The target is a gene transfer agent family protein, with this sequence: MAKGTDLTWAGGEHSFLLTIELLRALQDKCDAGPAHVMNRLASGRWYVDDVIQPIRLGLEGGGMDKAEARNLVKRHVEDEPLTLSVLTARTILAAALFGSEDDPVGESEAGEEEPSANLSRAESGGSPVSTDGQASSGKKSDE

The site combines a strand region near the target's N-terminus, which offers backbone hydrogen bonds, with a largely nonpolar helical surface and a few nearby charges. Against it sits a 65-residue minibinder with two helices, starting from this sequence: NRFLIPLIREEIEELKRWKRRVERLMYEARGDPEAYEKLKRLKEKIQEHIKDGERSLRRFEEEAQ

Predicted structure:
């Protein structure tokens, strides 16, 4: 049904998929909706889980065993400067929110479609802003 | 997946900017071999991530053609 997105990243070449169930898990882990998480990543004001969880959960949704995903993420994300993995985390989230949902033709016919596809990215991913307020309070205390 | 292309390009450029900053720090640390080597390893890791991103970008650009 849903198709993952293949990326080359520090752990190798793998498929990543954030199903709606995994997006809910990411939302719980990051204490923020996925669009907020993406905005925090884009602005440089991210929490550590904003980088880690899209990658770990995306690997699991792409079919990787949970223990293996945890080991790869520990070695290549958690044990390295997290800024190195922001590209991968943002790309996985963007694929889930904008580009790979139900992608049976692989590319977007959304290019013909219209406005709403572009607008939804701008509205949900970029605007809220600065992410400053959400990034700071509640989540840090959970870590 | 063609909506991913500008995002991946943006992130690759951020990594390239970071790599240039690390190269400047390496020059400043040239009299301290331990710091120089740590920075060199960081530069090499940044370069590996740039290559990974460029490979993904090429895949998506080919799919959009």
């Amino acid at each position: 049904m849903a198709k993952g997105t293949d990326l080359t990243w520090a752990g190798g070449e793998h498929s990543f998929l954030l199903t709606i169930e995994l997006l809910r898990a990411l939302q719980d882990k990051c204490d923020a909706g996925p669009a907020h998480v993406m905005n925090r990543l884009a602005s440089g004001r991210w929490y550590v889980d904003d980088v880690i969880q899209p990658i770990r959960l995306g690997l699991e949704g792409g079919g990787m065993d949970k223990a293996e995903a945890r080991n790869l993420v520990k070695r290549h994300v958690e044990d390295e400067p997290l800024t190195l993995s922001v590209l991968t985390a943002r790309t996985i989230l963007a694929a889930a929110l904008f580009g790979s949902e139900d992608d049976p033709v692989g590319e977007s016919e959304a290019g013909e479609e219209e406005p709403s596809a572009n607008l939804s990215r701008a509205e949900s991913g970029g605007s809220p802003v600065s992410t400053d307020g959400q990034a700071s309070s509640g989540k840090k205390s959970d870590e | 997946n063609r909506f991913l292309i500008p995002l991946i390009r943006e992130e690759i450029e951020e990594l390239k900017r970071w790599k240039r900053r690390v190269e400047r720090l390496m020059y400043e640390a040239r009299g301290d071999p331990e710091a120089y080597e740590k920075l060199k390893r960081l530069k090499e890791k940044i370069q590996e991530h740039i290559k990974d991103g460029e490979r993904s970008l090429r895949r998506f650009e080919e799919e959009a053609q």

At the outset, binder helix 1 lies along the helical surface, meeting target L87, R90 and T91. Helix 2 runs from target E80 and L84 to the strand around target D6 and T8. All structures and outcomes here come from computational prediction, not from measurement.

## Trial 1: Positions 1 and 59

Problem: Do N1→L and R59→Q cost us anything in binding to the target?

Solution: Yes, predicted binding falls sharply. Binder R59 hydrogen-bonds to the backbone of target D6 and forms a salt bridge with target E13, whereas the shorter, neutral glutamine only grazes D6. At the binder's tip, L1 rests on target T5 and G99, which asparagine merely brushed. Losing the arginine's polar links is the likelier cause, though the two replacements are not separated. The starting design remains the baseline, our best so far.

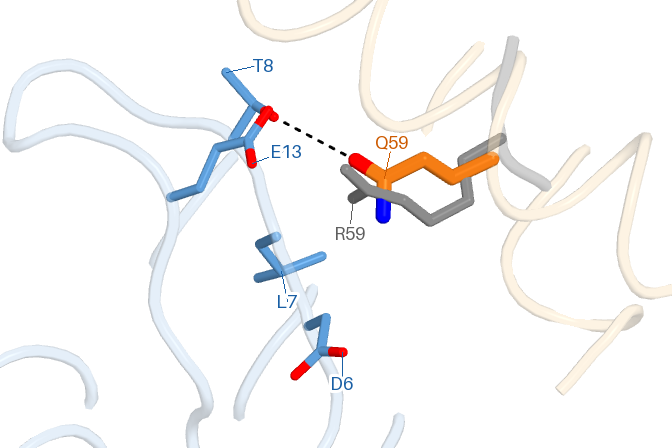
R59→Q, with the old side chain in gray, the new one in orange, and target D6, T8 and E13 in blue. Only one of the repeated predictions is pictured each time, with dashes for its possible hydrogen bonds; the text goes by what most predictions agree on, which may be fewer bonds.

## Trial 2: Positions 7, 11 and 46

Problem: Can you tell me if L7→E, E11→V and I46→W compromise binding?

Solution: Yes, predicted binding is severely compromised. In the baseline, binder L7 lies against target R90 and T91, E11 pairs with the charge of R90, and I46 touches target L84. Valine cannot form that salt bridge, and tryptophan may be too bulky, but the variant cannot be placed reliably, so these remain guesses.

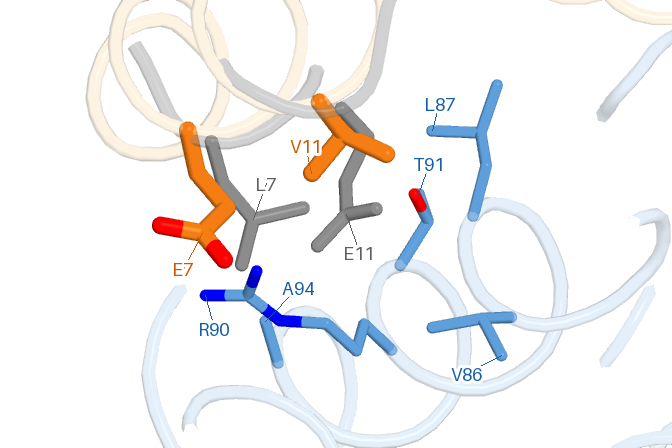
L7→E and E11→V, overlaid on the earlier pose near target L87, R90 and T91.

## Trial 3: Positions 8, 10 and 49

Problem: Good or bad for binding: I8→D, E10→Y and H49→V?

Solution: Very bad, by prediction. Beforehand, binder I8 contacts target T91, E10 makes a salt bridge with target R90, and H49 sits against target A10 and L84. The variant has no trustworthy arrangement to inspect. Burying aspartate where isoleucine sat could be costly, but any of the three may contribute.

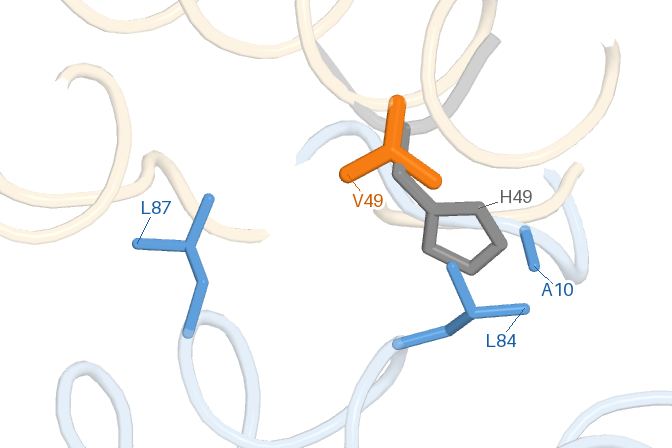
H49→V, overlaid on the earlier pose beside target A10, L84 and L87.

## Trial 4: Position 59

Problem: Is this binder worse than the baseline after R59→K?

Solution: No, it is predicted to bind about the same. The binder shifts, and lysine trades the backbone hydrogen bond at target D6 for a salt bridge to its side chain, keeping the bridge to target E13. Either positive residue seems to suit this acidic patch. The baseline keeps arginine.

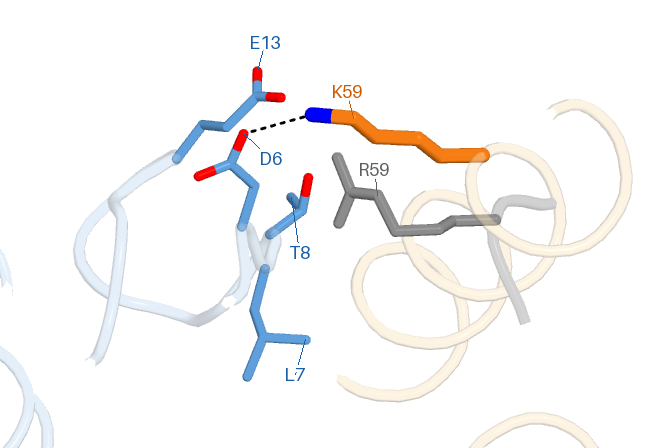
R59→K beside target D6, T8 and E13.

## Trial 5: Positions 3, 56 and 63

Problem: Would you assess whether F3→I, S56→N and E63→M make a better or a worse binder?

Solution: A better binder, as modelled. Binder I3 settles on target F98, which phenylalanine hardly reached. N56 keeps serine's hydrogen bond to the target T8 backbone and adds packing against target L7 and T8, while M63 only skims the target's S100 to D102 stretch.

As the binder moves, its H49 gains a hydrogen bond to the target L84 backbone, and its L7 and I8 leave target T91. The closer fit at positions 3 and 56 plausibly helps, though credit belongs to the set. All three replacements enter the baseline.

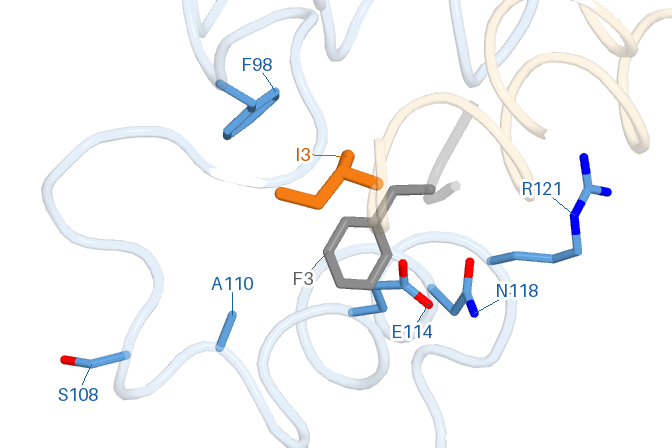
F3→I with target F98 and surrounding target residues.

## Trial 6: Position 56

Problem: Does N56→T cost us anything in binding?

Solution: Yes, predicted binding drops. Threonine still hydrogen-bonds to the target T8 backbone but lacks asparagine's packing on target L7 and T8. Binder H49 also loses its backbone bond, although I8 regains target T91. The hydrogen bond at position 56 apparently supplies only part of asparagine's value, and N56 stays.

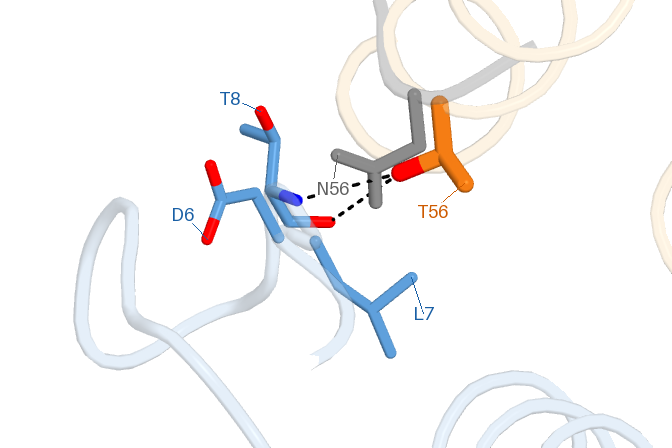
N56→T against target D6, L7 and T8.

## Trial 7: Positions 3, 52 and 60

Problem: Do I3→K, D52→A and F60→T compromise binding?

Solution: Yes, computed binding weakens. Binder K3 still reaches target F98, but A52 keeps only target T8 and lets go of W9. F60 had covered target T5, L7 and T91, where threonine makes no lasting contact. Lost packing from the two smaller side chains is a reasonable explanation, and the baseline stands.

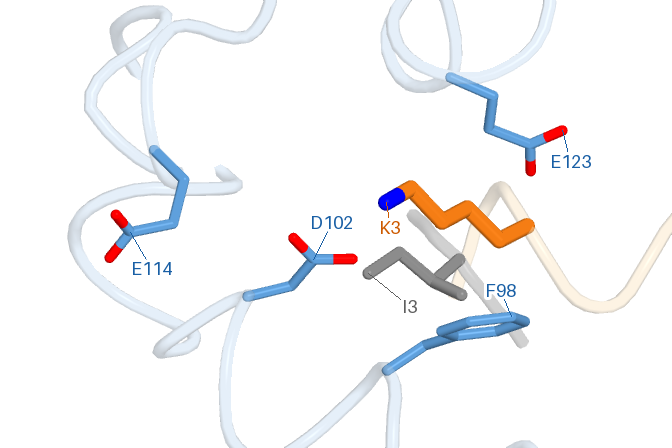
I3→K near target F98 and D102.

## Trial 8: Position 7

Problem: Is L7→D good or bad for binding?

Solution: Neither, according to the prediction. The binder's leucine leans on target R90, and aspartate forms a salt bridge with it instead. In the shifted pose, binder I12 and L15 gain contact with target L87 while L4 leaves target A95. These exchanges seem to balance, and leucine is retained.

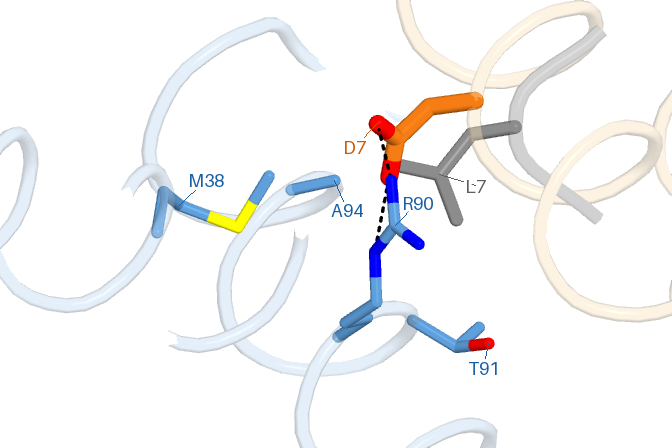
L7→D among target M38, R90, T91 and A94.

## Trial 9: Positions 3, 4 and 56

Problem: After I3→M, L4→D and N56→Y, is the binder worse than the baseline?

Solution: Yes, it is expected to bind far worse. In the baseline, binder I3 meets target F98, L4 covers target A94 and A95, and N56 holds the strand. A charge facing alanines, or a large ring against the strand, could be disruptive, but the variant's placement is too uncertain to tell.

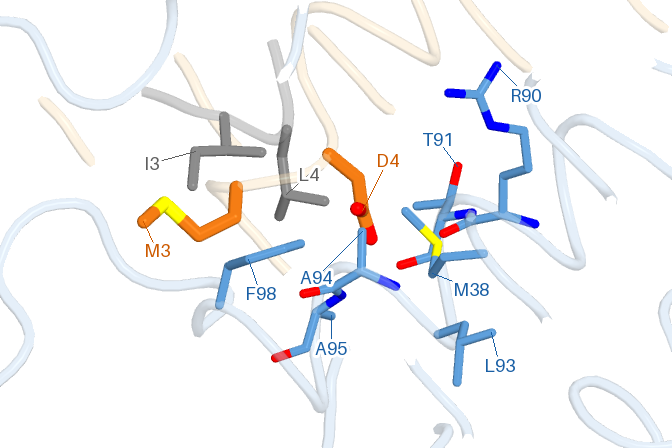
L4→D and I3→M, overlaid on the earlier pose by target A94, A95 and F98.

## Trial 10: Positions 12 and 55

Problem: Could you judge whether I12→L and R55→K give a better or a worse binder?

Solution: A better one, by prediction. Binder L12 packs against target L87, which isoleucine only brushed. K55 preserves arginine's contact with target T8 and adds a salt bridge to target E13. Both conservative replacements appear to put similar chemistry in a better position. Either could drive the gain, and both are carried forward.

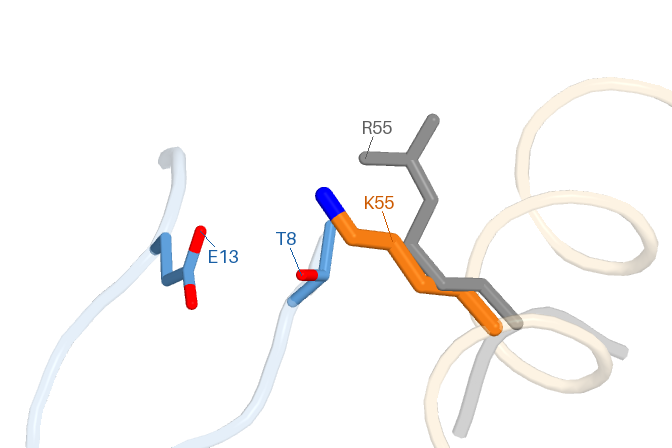
R55→K with target T8 and E13.

## Trial 11: Positions 15, 18 and 49

Problem: Is there a cost in binding for L15→F, W18→A and H49→I?

Solution: Yes, a large predicted cost. Binder F15 improves contact with target L87, but A18 cannot reach target T83 and L84 as tryptophan did. I49 still touches target L84, yet its side chain cannot make histidine's hydrogen bond to the backbone. The binder shifts and sheds other packing too. The losses presumably outweigh the gain, and none of these replacements is kept.

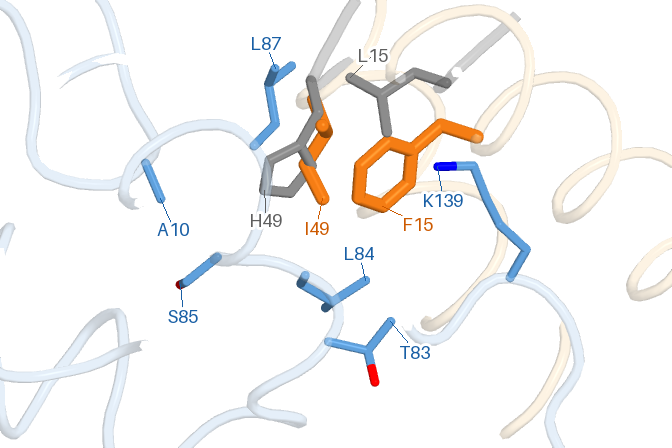
H49→I and L15→F around target T83, L84 and L87.

## Trial 12: Position 11

Problem: Can you tell me if E11→Y compromises binding?

Solution: Yes, modelled binding suffers greatly. Glutamate lies across target L87 and R90 and forms a salt bridge with the arginine. Tyrosine, in a shifted pose, touches both and adds target V86, but the bridge is gone. Extra packing seems a poor substitute for a polar partner to R90, so E11 remains.

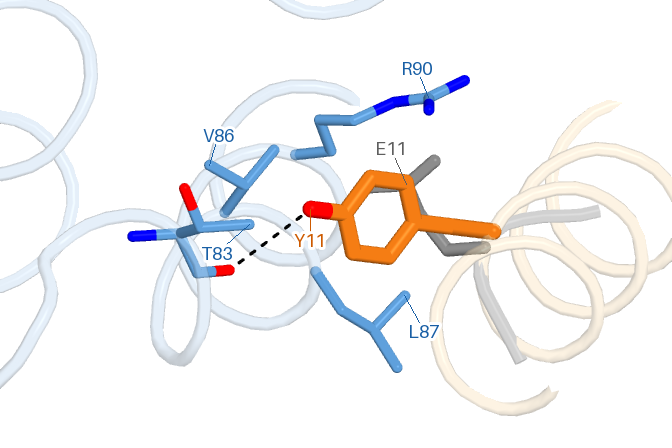
E11→Y beside target V86, L87 and R90.

## Trial 13: Position 7

Problem: Good or bad for binding: L7→V?

Solution: Neither good nor bad in the prediction. Valine rests on target R90 just as leucine does. With a change of pose, binder E10 gains a salt bridge to R90 while F60 loses target T91. Leucine's extra length looks dispensable, but the baseline is unchanged.

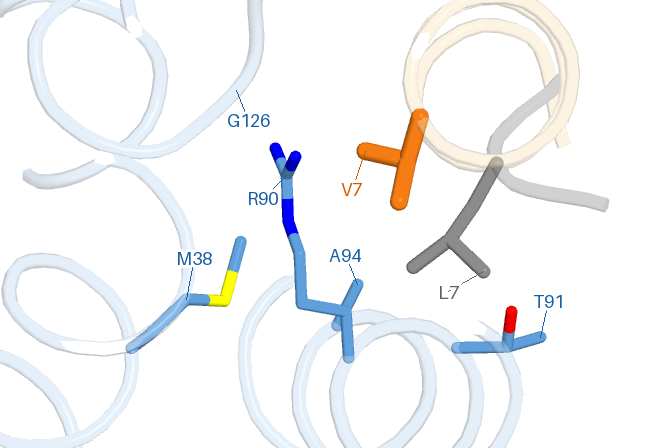
L7→V near target R90, T91 and A94.

## Trial 14: Positions 18 and 53

Problem: Do W18→V and G53→Y leave the binder worse than the baseline?

Solution: Yes, it is predicted to bind much worse. Binder Y53 reaches target L87 and T88 and hydrogen-bonds to T88, where glycine offered almost nothing. However, V18 abandons target T83 and L84, and binder L12, K45 and I46 lose packing. Removing W18 again accompanies a large loss, which suggests that its broad ring matters, although tyrosine may also crowd its neighbours.

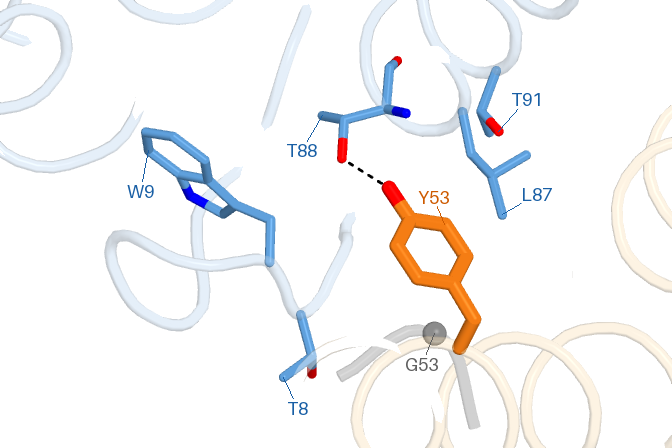
G53→Y among target W9, L87, T88 and T91.

## Trial 15: Position 15

Problem: Would you say that L15→Y makes a better or a worse binder?

Solution: A better binder, as computed. Leucine scarcely meets target L87. With the binder repositioned, tyrosine packs against target L84 and L87 and hydrogen-bonds to the backbone at T83, L84, V86 and L87. Its ring probably suits the leucines while its hydroxyl satisfies exposed backbone groups. Binder I8 loses target L87, but this single replacement is a net gain and joins the baseline.

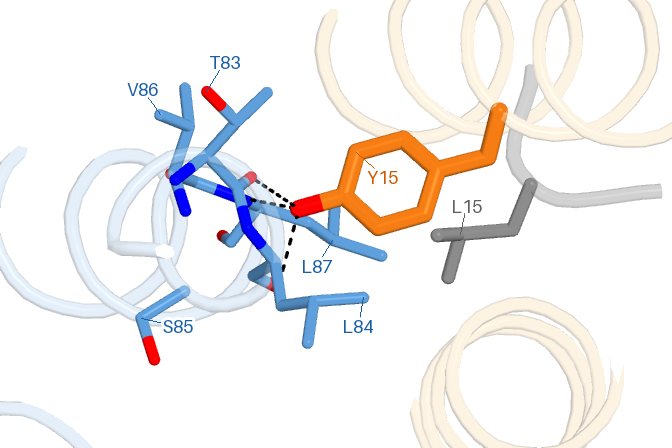
L15→Y alongside target T83 through L87.

## Trial 16: Position 59

Problem: On this baseline, does R59→K cost us anything?

Solution: No cost; predicted binding holds. The pose moves, and lysine keeps the hydrogen bond to the target D6 backbone while giving up packing on D6 and the salt bridge to target E13. That bridge may be dispensable here because binder K55 also pairs with E13. Arginine stays in the baseline.

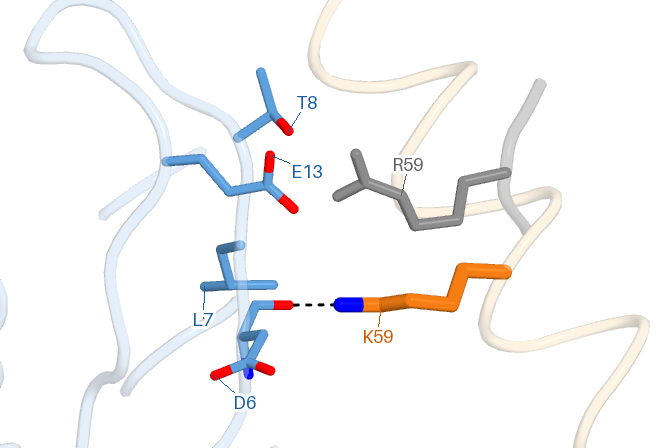
R59→K near target D6, L7, T8 and E13.

## Trial 17: Position 56

Problem: Does N56→I compromise binding?

Solution: Yes, heavily so in the prediction. Isoleucine retains contact with target L7 but cannot hydrogen-bond to the target T8 backbone. The binder shifts, and its L12 comes off target L87. Threonine kept that bond and cost less against its own baseline, which suggests that the strand needs a polar partner here. N56 is retained.

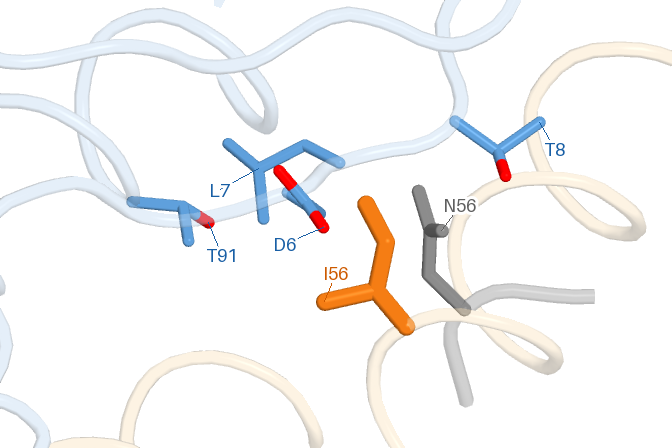
N56→I facing target L7, T8 and T91.

## Trial 18: Positions 7, 10 and 11

Problem: Are L7→V, E10→D and E11→Q good or bad for binding?

Solution: Neither; predicted binding stays comparable. Binder Q11 replaces the salt bridge to target R90 with a hydrogen bond, while D10 makes a bridge that E10 was not making. Position 7 moves from target F98 to R90 and A94 as the pose adjusts. R90 thus keeps polar partners, which may explain the contrast with E11→Y. The baseline stands.

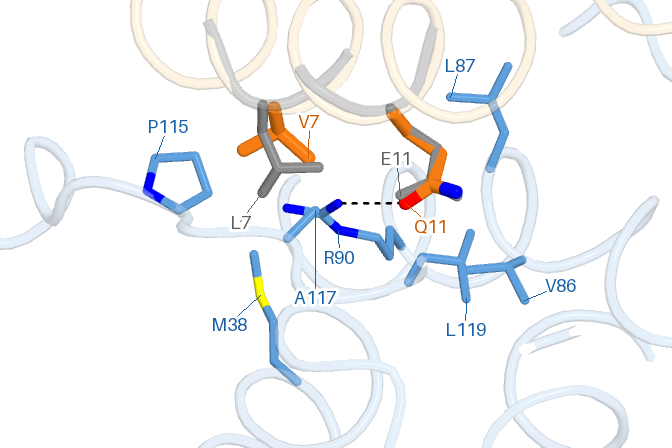
E11→Q and L7→V by target V86, L87 and R90, with the old binder overlaid on the new pose.

## What the target wants

The best design is the one from trial 15, predicted to bind far better than the start. It carries F3→I, I12→L, L15→Y, R55→K, S56→N and E63→M.

Its sequence is: NRILIPLIREELEEYKRWKRRVERLMYEARGDPEAYEKLKRLKEKIQEHIKDGEKNLRRFEEMAQ

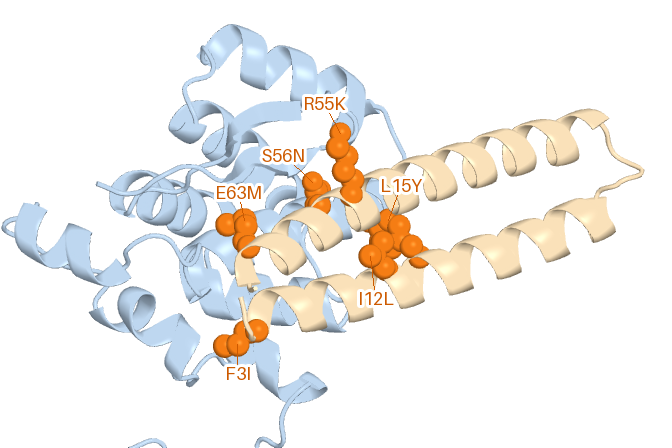
The final complex, with the target in pale blue, the binder in pale orange, and side chains that differ from the start as orange spheres.

On the target's helical surface, the predictions favor nonpolar packing combined with backbone hydrogen bonds. Binder Y15 is the clearest case, with W18 and H49 beside it around target L84. Aliphatic side chains at binder positions 3, 4, 8 and 12 cover the stretch from target L87 to F98. Apart from Y15, the evidence for these residues comes from grouped replacements. Target R90 is best served by a polar partner, either E11 or Q11 accompanied by D10, while binder position 7 accepts leucine, valine or aspartate.

Along the target's strand, the predictions favor asparagine at binder position 56, which both packs and bonds to the backbone. They also favor positive side chains at 55 and 59 near target D6 and E13, and probably a large hydrophobic one at 60. They argue against stripping the polar group from position 56 or placing tyrosine at 11 and, less directly, against shrinking W18 or F60 or putting aspartate at 4 or 8. New contacts are most promising when the existing ones that hold the interface survive.